# A nanobody against a helical face of a peptidylprolyl isomerase

The starting design was a 118-residue nanobody modelled against helices of a peptidylprolyl isomerase, whose sequence here may represent a single domain. None of these binders was made or assayed, and every structure and binding effect is a prediction.

Target: MSCGVALAVSLLLSDPNVALAAAQPPPPAAAPISVASEPLFADIVARSGALKIVVQGWIDAGLMNQADFAAGPVFTGFKAQAAELAASDLQGHLILKERGTDGDLKCILRGISEDMPKKVAAIEAAATPAERRVAMDELAYLLNDNVEVITAPPQPEV

Starting nanobody: EVQLVESGGGLVQPGRSLTLSCAASGFTIDGSIMGWYRQAPGKQRELVAAILDGLTGYADSVKGRFTISRDNAKNSIYLQMNSLRPEDTALYYCARIGIRFFPGDTVWGQGTQVTVSS

In silico complex, binder last:
Amino acid sequence: MSCGVALAVSLLLSDPNVALAAAQPPPPAAAPISVASEPLFADIVARSGALKIVVQGWIDAGLMNQADFAAGPVFTGFKAQAAELAASDLQGHLILKERGTDGDLKCILRGISEDMPKKVAAIEAAATPAERRVAMDELAYLLNDNVEVITAPPQPEV
Amino acid sequence: EVQLVESGGGLVQPGRSLTLSCAASGFTIDGSIMGWYRQAPGKQRELVAAILDGLTGYADSVKGRFTISRDNAKNSIYLQMNSLRPEDTALYYCARIGIRFFPGDTVWGQGTQVTVSS
Repeated sequence: MSCGVALAVSLLLSDPNVALAAAQPPPPAAAPISVASEPLFADIVARSGALKIVVQGWIDAGLMNQADFAAGPVFTGFKAQAAELAASDLQGHLILKERGTDGDLKCILRGISEDMPKKVAAIEAAATPAERRVAMDELAYLLNDNVEVITAPPQPEV
Repeated sequence: EVQLVESGGGLVQPGRSLTLSCAASGFTIDGSIMGWYRQAPGKQRELVAAILDGLTGYADSVKGRFTISRDNAKNSIYLQMNSLRPEDTALYYCARIGIRFFPGDTVWGQGTQVTVSS
């Protein structure tokens, strides 16, 4: 995994700071820029947030107590949406990997992309209401994490 | 053409109720993830409620006060907002959140303003 590799770039530019009394203004401080407003990432946030709320609604309605829940049309429709969301997370990973500019987010999105079908499969595999509840809780957590890693404010380094 | 048109916003006093409507055209809302979002001045747009296949979910800030519903015959979703507070003041948007055949394509309405003020 090529996450976290950084190249030092040599300074090759002449800078007018050789002028005698003229203080070179510092470069404009670039505000940390979230990707949350870019169309793909905004779509991931919207879909992941909505699916998280839907899973919480299953829990609130006690649907983990239905032994055939995963065979029904509610779950089947959700599974299709979760698979498309995971594909979007992978696409986000690939875009950020090519940019090389967004720190650890590209690795986190790949991890979420790989974990999402596993969490969905855990709901399918659950043999008891307690197992199904745990699987639903873990999926809701992953869907929330997907939103938070994209939308969280940049953290100060120092 | 895919469109969402919100209505029902207005000025209301704290503690009162309001119902928002969203009429969809150009697609069938059945099988889509539909949601209500809001954006207060100077803040990011936030998800308020979502519905998929008749099951609903809510943001913690509105749970117990707001109810999302769907009427497939009218191809519309609604947001019933009870016990309104000044912090509910925002532009409210209806959305179809992306689906498999339209990745990266969330459809937004133009929004309807809700103002909760004395």

Numbering is sequential along each chain, with no antibody scheme applied. The nanobody's framework took part directly: Tyr37 hydrogen-bonded to the backbone of target Ala46, Leu47 lay against target Gly49, Ala50 and Ile53, and Lys63 formed a salt bridge with target Asp60.

In CDR1, Ile33 rested on target Leu51 and Gln81. In CDR2, Ala50 met the target's own Ala50, and Leu55 reached target Trp58 and Val74. CDR3 placed Ile97 against target Ala46 and Arg47, Arg100 against target Glu84 and Thr106 against target Asp43. Each variant was built on the best design so far and compared with it.

## CDR3 near target Asp43, with CDR1 and CDR2

Thr106→Tyr replaced the nanobody threonine that hydrogen-bonded to target Asp43. The variant was expected to be a far weaker binder. It could not be placed reliably on the target, but an aromatic ring may be too large to reproduce threonine's short-range bond.

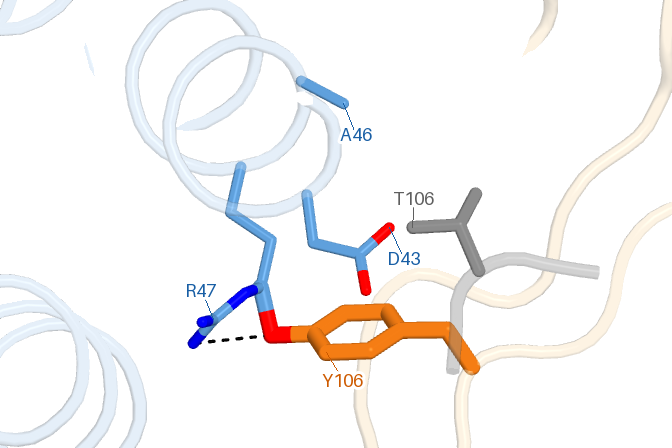
Thr106→Tyr, with the old side chain in gray, the new one in orange, and target Asp43, Ala46 and Arg47 in blue. Each close-up shows one of several predicted models, with close polar atoms joined by dashes; a bond that most other predictions lack is treated as absent in the text.

Gly57→Glu added an acidic side chain to a CDR2 position that only grazed target Ile53. By the model, binding became much less likely. No dependable complex emerged, and one possible reason is that the target helix leaves little room for a long side chain here.

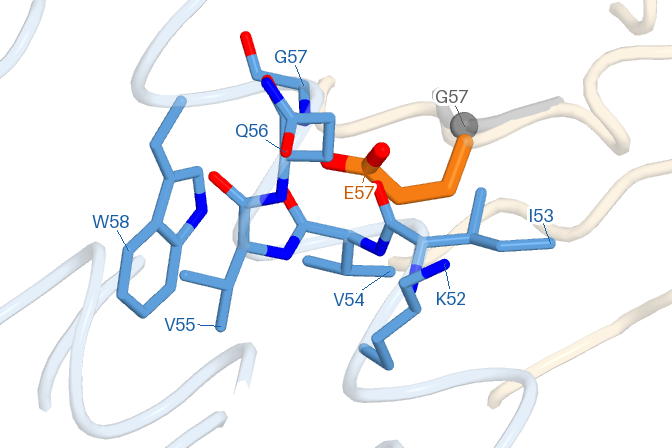
Gly57→Glu laid onto the earlier design's pose, beside target residues Lys52 through Trp58.

Ile33→Leu + Gly98→Arg changed the CDR1 residue resting on target Leu51 and Gln81, along with a CDR3 glycine in faint contact with target Asp43, Arg47 and Gln81. The pair was predicted to destabilize the complex. The new geometry was uncertain. Altered branching at position 33 could have been responsible, as could bulk and positive charge beside target Arg47.

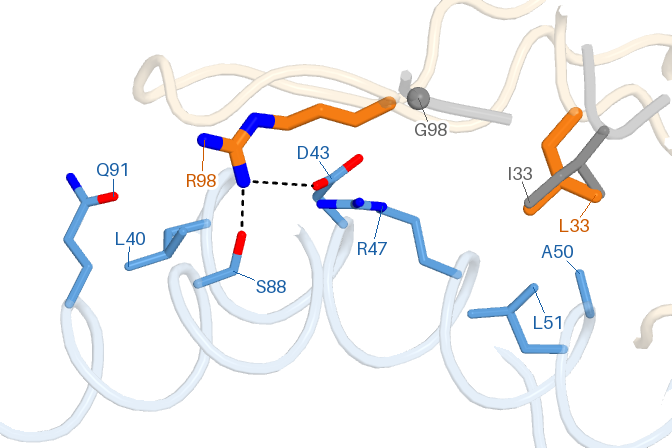
Ile33→Leu + Gly98→Arg among target residues including Asp43, Arg47, Ala50 and Leu51.

Asp105→Glu lengthened a CDR3 acid that brushed target Asp43. A weaker binder was expected. With no trustworthy placement, the contacts could not explain the cost of so conservative a swap.

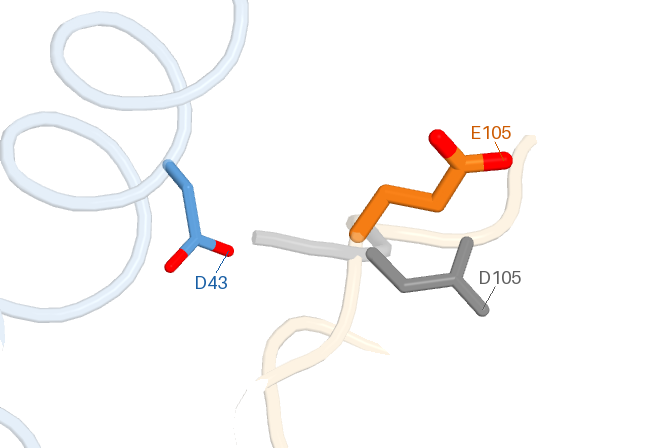
Asp105→Glu superimposed on the earlier pose, next to target Asp43.

Gly57→Trp + Thr106→Lys replaced the nanobody glycine near target Ile53 and the threonine bonded to target Asp43. This variant was far less likely to bind, by the model. Its position was unresolved, and crowding at either site is plausible, since each had fared poorly with a larger residue.

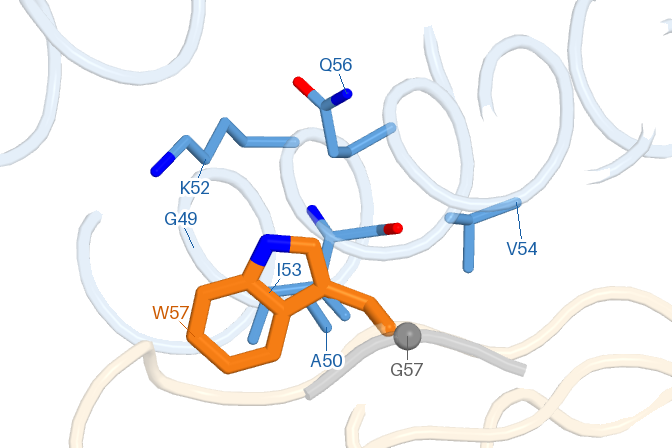
Gly57→Trp overlaid on the earlier pose, near target Gly49, Ala50, Ile53 and Val54.

Gly98→Leu put an uncharged side chain on the CDR3 glycine bordering target Asp43, Arg47 and Gln81. The swap was predicted to destabilize the complex. No firm contacts could be read, but a loss without added charge suggests that this position needs glycine's small size or backbone freedom.

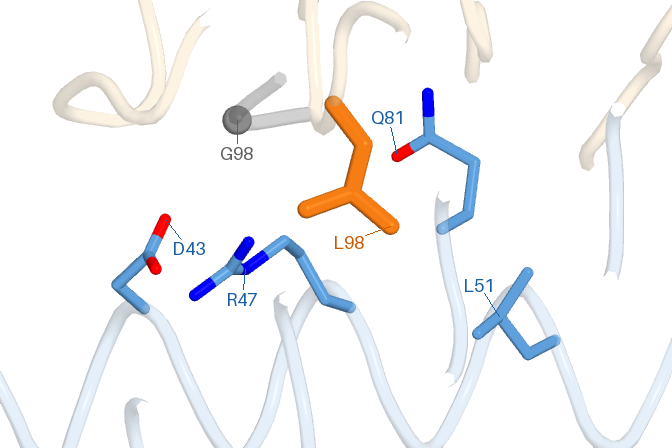
Gly98→Leu on the earlier pose, with target Asp43, Arg47, Leu51 and Gln81.

Arg100→Ser + Thr106→Asp altered two CDR3 contacts. Arg100 had leaned on target Glu84 and bonded to it through the nanobody backbone, while Thr106 had bonded to target Asp43. The result was expected to be a weaker binder. Although its arrangement was uncertain, a more negative loop may suit these two target acids poorly.

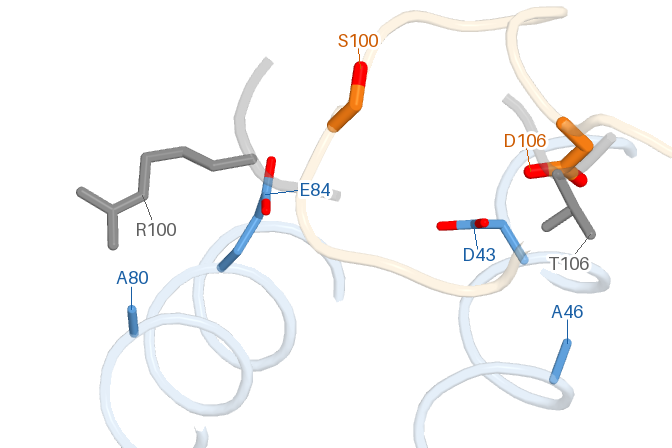
Arg100→Ser + Thr106→Asp laid onto the earlier pose, with target Asp43, Ala46, Ala80 and Glu84.

## The loops facing target Ile53, Gln81 and Glu84

Ile99→Leu moved the branch in a CDR3 side chain that lightly touched target Gln81 and Glu84. Predicted binding was about the same, and the starting design remained the best so far. The backbone of Leu99 formed a hydrogen bond to target Gln81, which brought no evident net benefit.

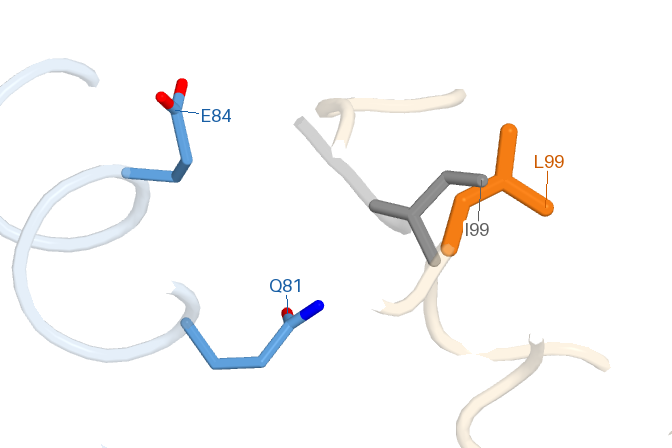
Ile99→Leu beside target Gln81 and Glu84.

Gly57→Gln + Arg100→Lys enlarged the nanobody glycine near target Ile53 and exchanged the arginine on target Glu84 for another basic residue. The model made this variant much less likely to bind. It had no reliable placement, and the two effects could not be separated. Still, acidic, aromatic and neutral polar residues at position 57 had all accompanied large losses, consistent with a lack of space.

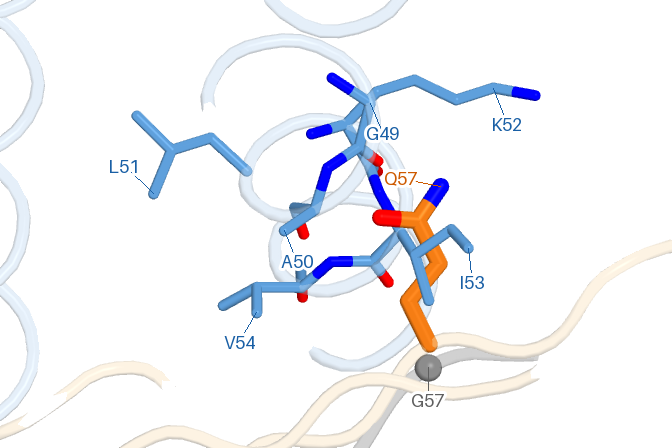
Gly57→Gln superimposed on the earlier pose, along target residues Gly49 through Val54.

Ile33→Thr + Gly98→Arg put a smaller, polar residue where the nanobody met target Leu51 and Gln81, and replaced the glycine near target Arg47. Together they were predicted to destabilize the complex severely. The geometry was again unclear, but the loss exceeded that of Ile33→Leu + Gly98→Arg, suggesting that hydrophobic surface at position 33 matters.

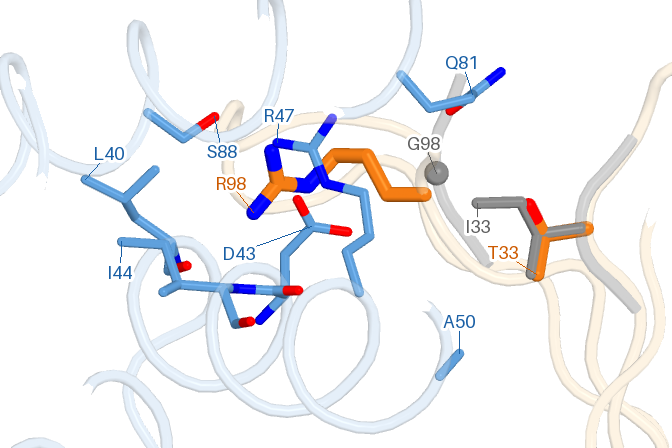
Ile33→Thr + Gly98→Arg on the earlier pose, with target residues including Asp43, Arg47, Ala50 and Gln81.

Ile33→Asn + Gly104→His changed the same CDR1 contact and a CDR3 glycine at the edge of target Asp43. A far weaker binder was expected, so the starting design stayed in place. No convincing complex was modelled. Lost packing against target Leu51, crowding near target Asp43, or both could account for the result.

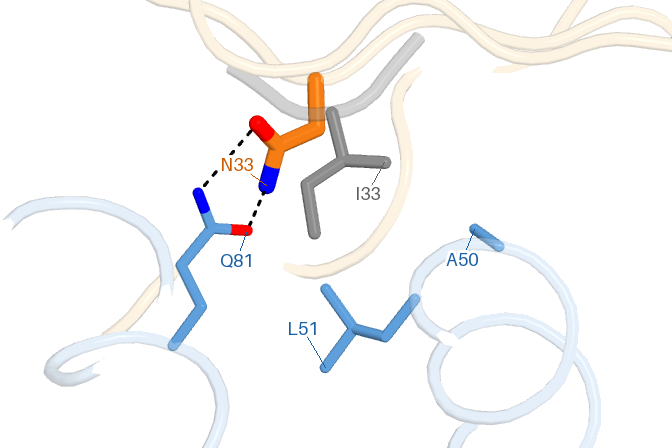
Ile33→Asn facing target Ala50, Leu51 and Gln81.

Thr56→Ser + Ile99→Leu + Phe101→Gly changed three nanobody residues with only glancing contacts: Thr56 with target Gly57, Ile99 with target Gln81 and Glu84, and Phe101 with target Glu84. The variant was expected to be a far stronger binder, and all three swaps were carried forward.

The backbone of Gly101 now hydrogen-bonded to target Glu84, while Ser56 and Leu99 stayed peripheral. Elsewhere, nanobody Ala50 gained packing against target Ile53, and Leu52 against target Gln81. Trading a bulky ring for glycine may have let CDR3 and its neighbours settle closer. That swap was never isolated, however, and only Ile99→Leu had been tried alone, with little effect.

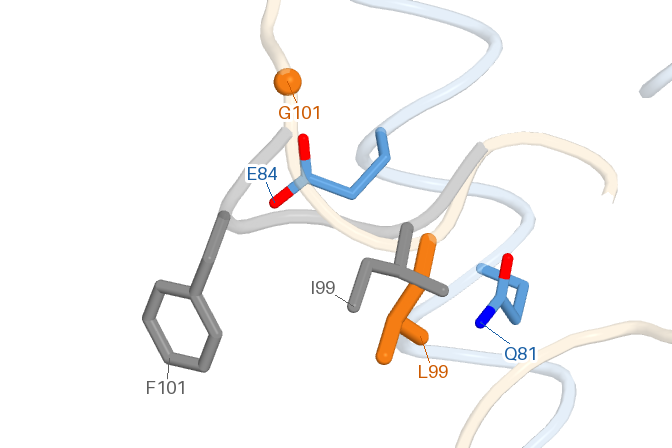
Ile99→Leu + Phe101→Gly beside target Gln81 and Glu84.

Ser32→Asp + Leu99→Ser replaced a CDR1 serine with no consistent target contact and the CDR3 leucine skimming target Glu84. The pair was predicted to stabilize the complex, and this became the best design so far. Asp32 lightly touched target Gln81, and Ser99 target Arg47 and Gln81. Polar side chains may suit these polar neighbours, though such slight contacts do not show which swap helped.

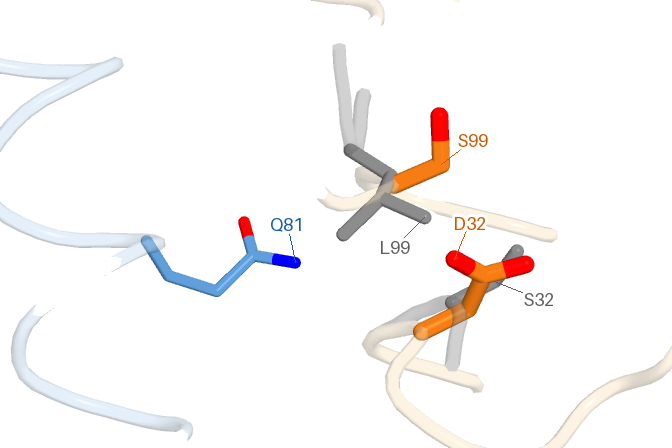
Ser32→Asp + Leu99→Ser with target Gln81.

## The edges at target Asp43 and Trp58

Pro103→Lys + Thr106→Asn changed a CDR3 proline that grazed target Arg47 and Glu84, and the threonine whose backbone now bonded to target Asp43. By the model, this variant was less likely to bind, and it was not kept. Lys103 remained loosely against target Arg47, while Asn106 lost the hydrogen bond and only brushed target Asp43 and Ala46. The missing bond, the loss of proline's rigidity or repulsion from Arg47 could each have contributed.

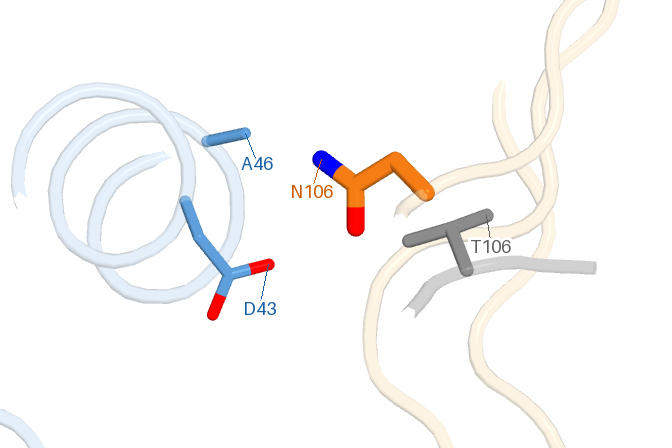
Thr106→Asn next to target Asp43 and Ala46.

Ser56→Tyr placed an aromatic ring at a CDR2 position in marginal contact with target Gly57. It was expected to give a weaker binder, so serine stayed. Tyr56 merely skimmed target Ile53, Val54 and Gly57, while nanobody Leu55 gained packing against target Trp58. These contacts do not explain the loss.

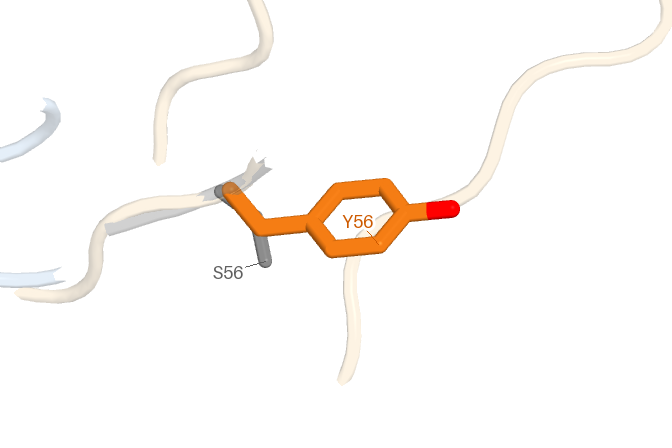
Ser56→Tyr, with no target residue close enough to be drawn.

Leu55→Phe placed an aromatic ring at the adjacent CDR2 position, where leucine lay against target Val74. The swap was predicted to stabilize the complex and was kept. Phe55 nestled against target Gly57, Trp58, Ala61, Leu63 and Val74, and its broad ring probably covered this hydrophobic patch more fully. In CDR3, the backbones of Gly98 and Ser99 also gained hydrogen bonds to target Gln81 and Arg47, respectively.

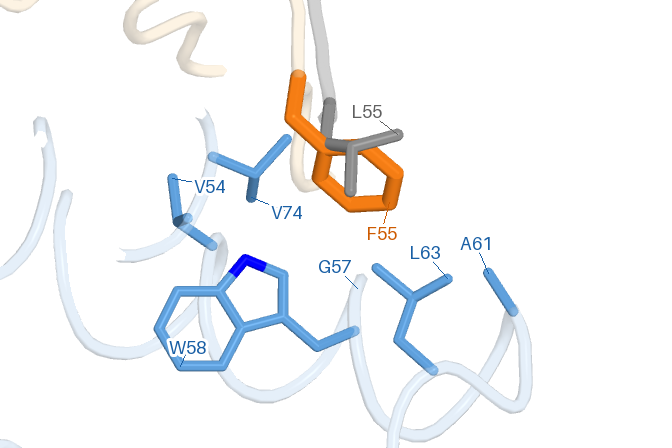
Leu55→Phe among target Val54, Gly57, Trp58, Ala61, Leu63 and Val74.

## The whole interface

The best design overall carried Ser32→Asp + Leu55→Phe + Thr56→Ser + Ile99→Ser + Phe101→Gly. It was expected to be a far stronger binder than the start, and its interface was modelled with confidence.

Final nanobody: EVQLVESGGGLVQPGRSLTLSCAASGFTIDGDIMGWYRQAPGKQRELVAAILDGFSGYADSVKGRFTISRDNAKNSIYLQMNSLRPEDTALYYCARIGSRGFPGDTVWGQGTQVTVSS

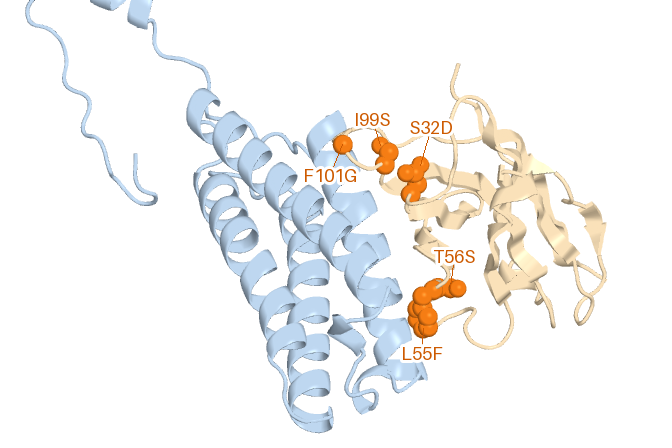
The final complex, with the target in pale blue, the nanobody in pale orange and the side chains that differ from the start as orange spheres.

The predictions favor hydrophobic coverage of the target helices. Nanobody Phe55 suits the patch around target Trp58 and Val74, and Ile33 suits target Leu51. The binder's Leu47, Ala50, Leu52 and Ile97 extend the packing, and its Lys63 pairs with target Asp60, although these five were never varied.

Around the target's polar residues, the predictions favor small side chains and bonds from the nanobody backbone. Gly31 and Gly98 bond this way to target Gln81, Ser99 to target Arg47, and Gly104, Asp105 and Thr106 to target Asp43, which also accepts a bond from the threonine side chain. Nanobody Asp32, Ser56, Ser99 and Gly101 are supported only as parts of combined swaps.

On the nanobody, the model argues against adding bulk at Gly57 or Gly98, making Ile33 polar, lengthening Asp105, replacing Thr106 or putting tyrosine at position 56. It favors a larger side chain where a hydrophobic patch can receive it, and compact residues where the loops run close to the helices.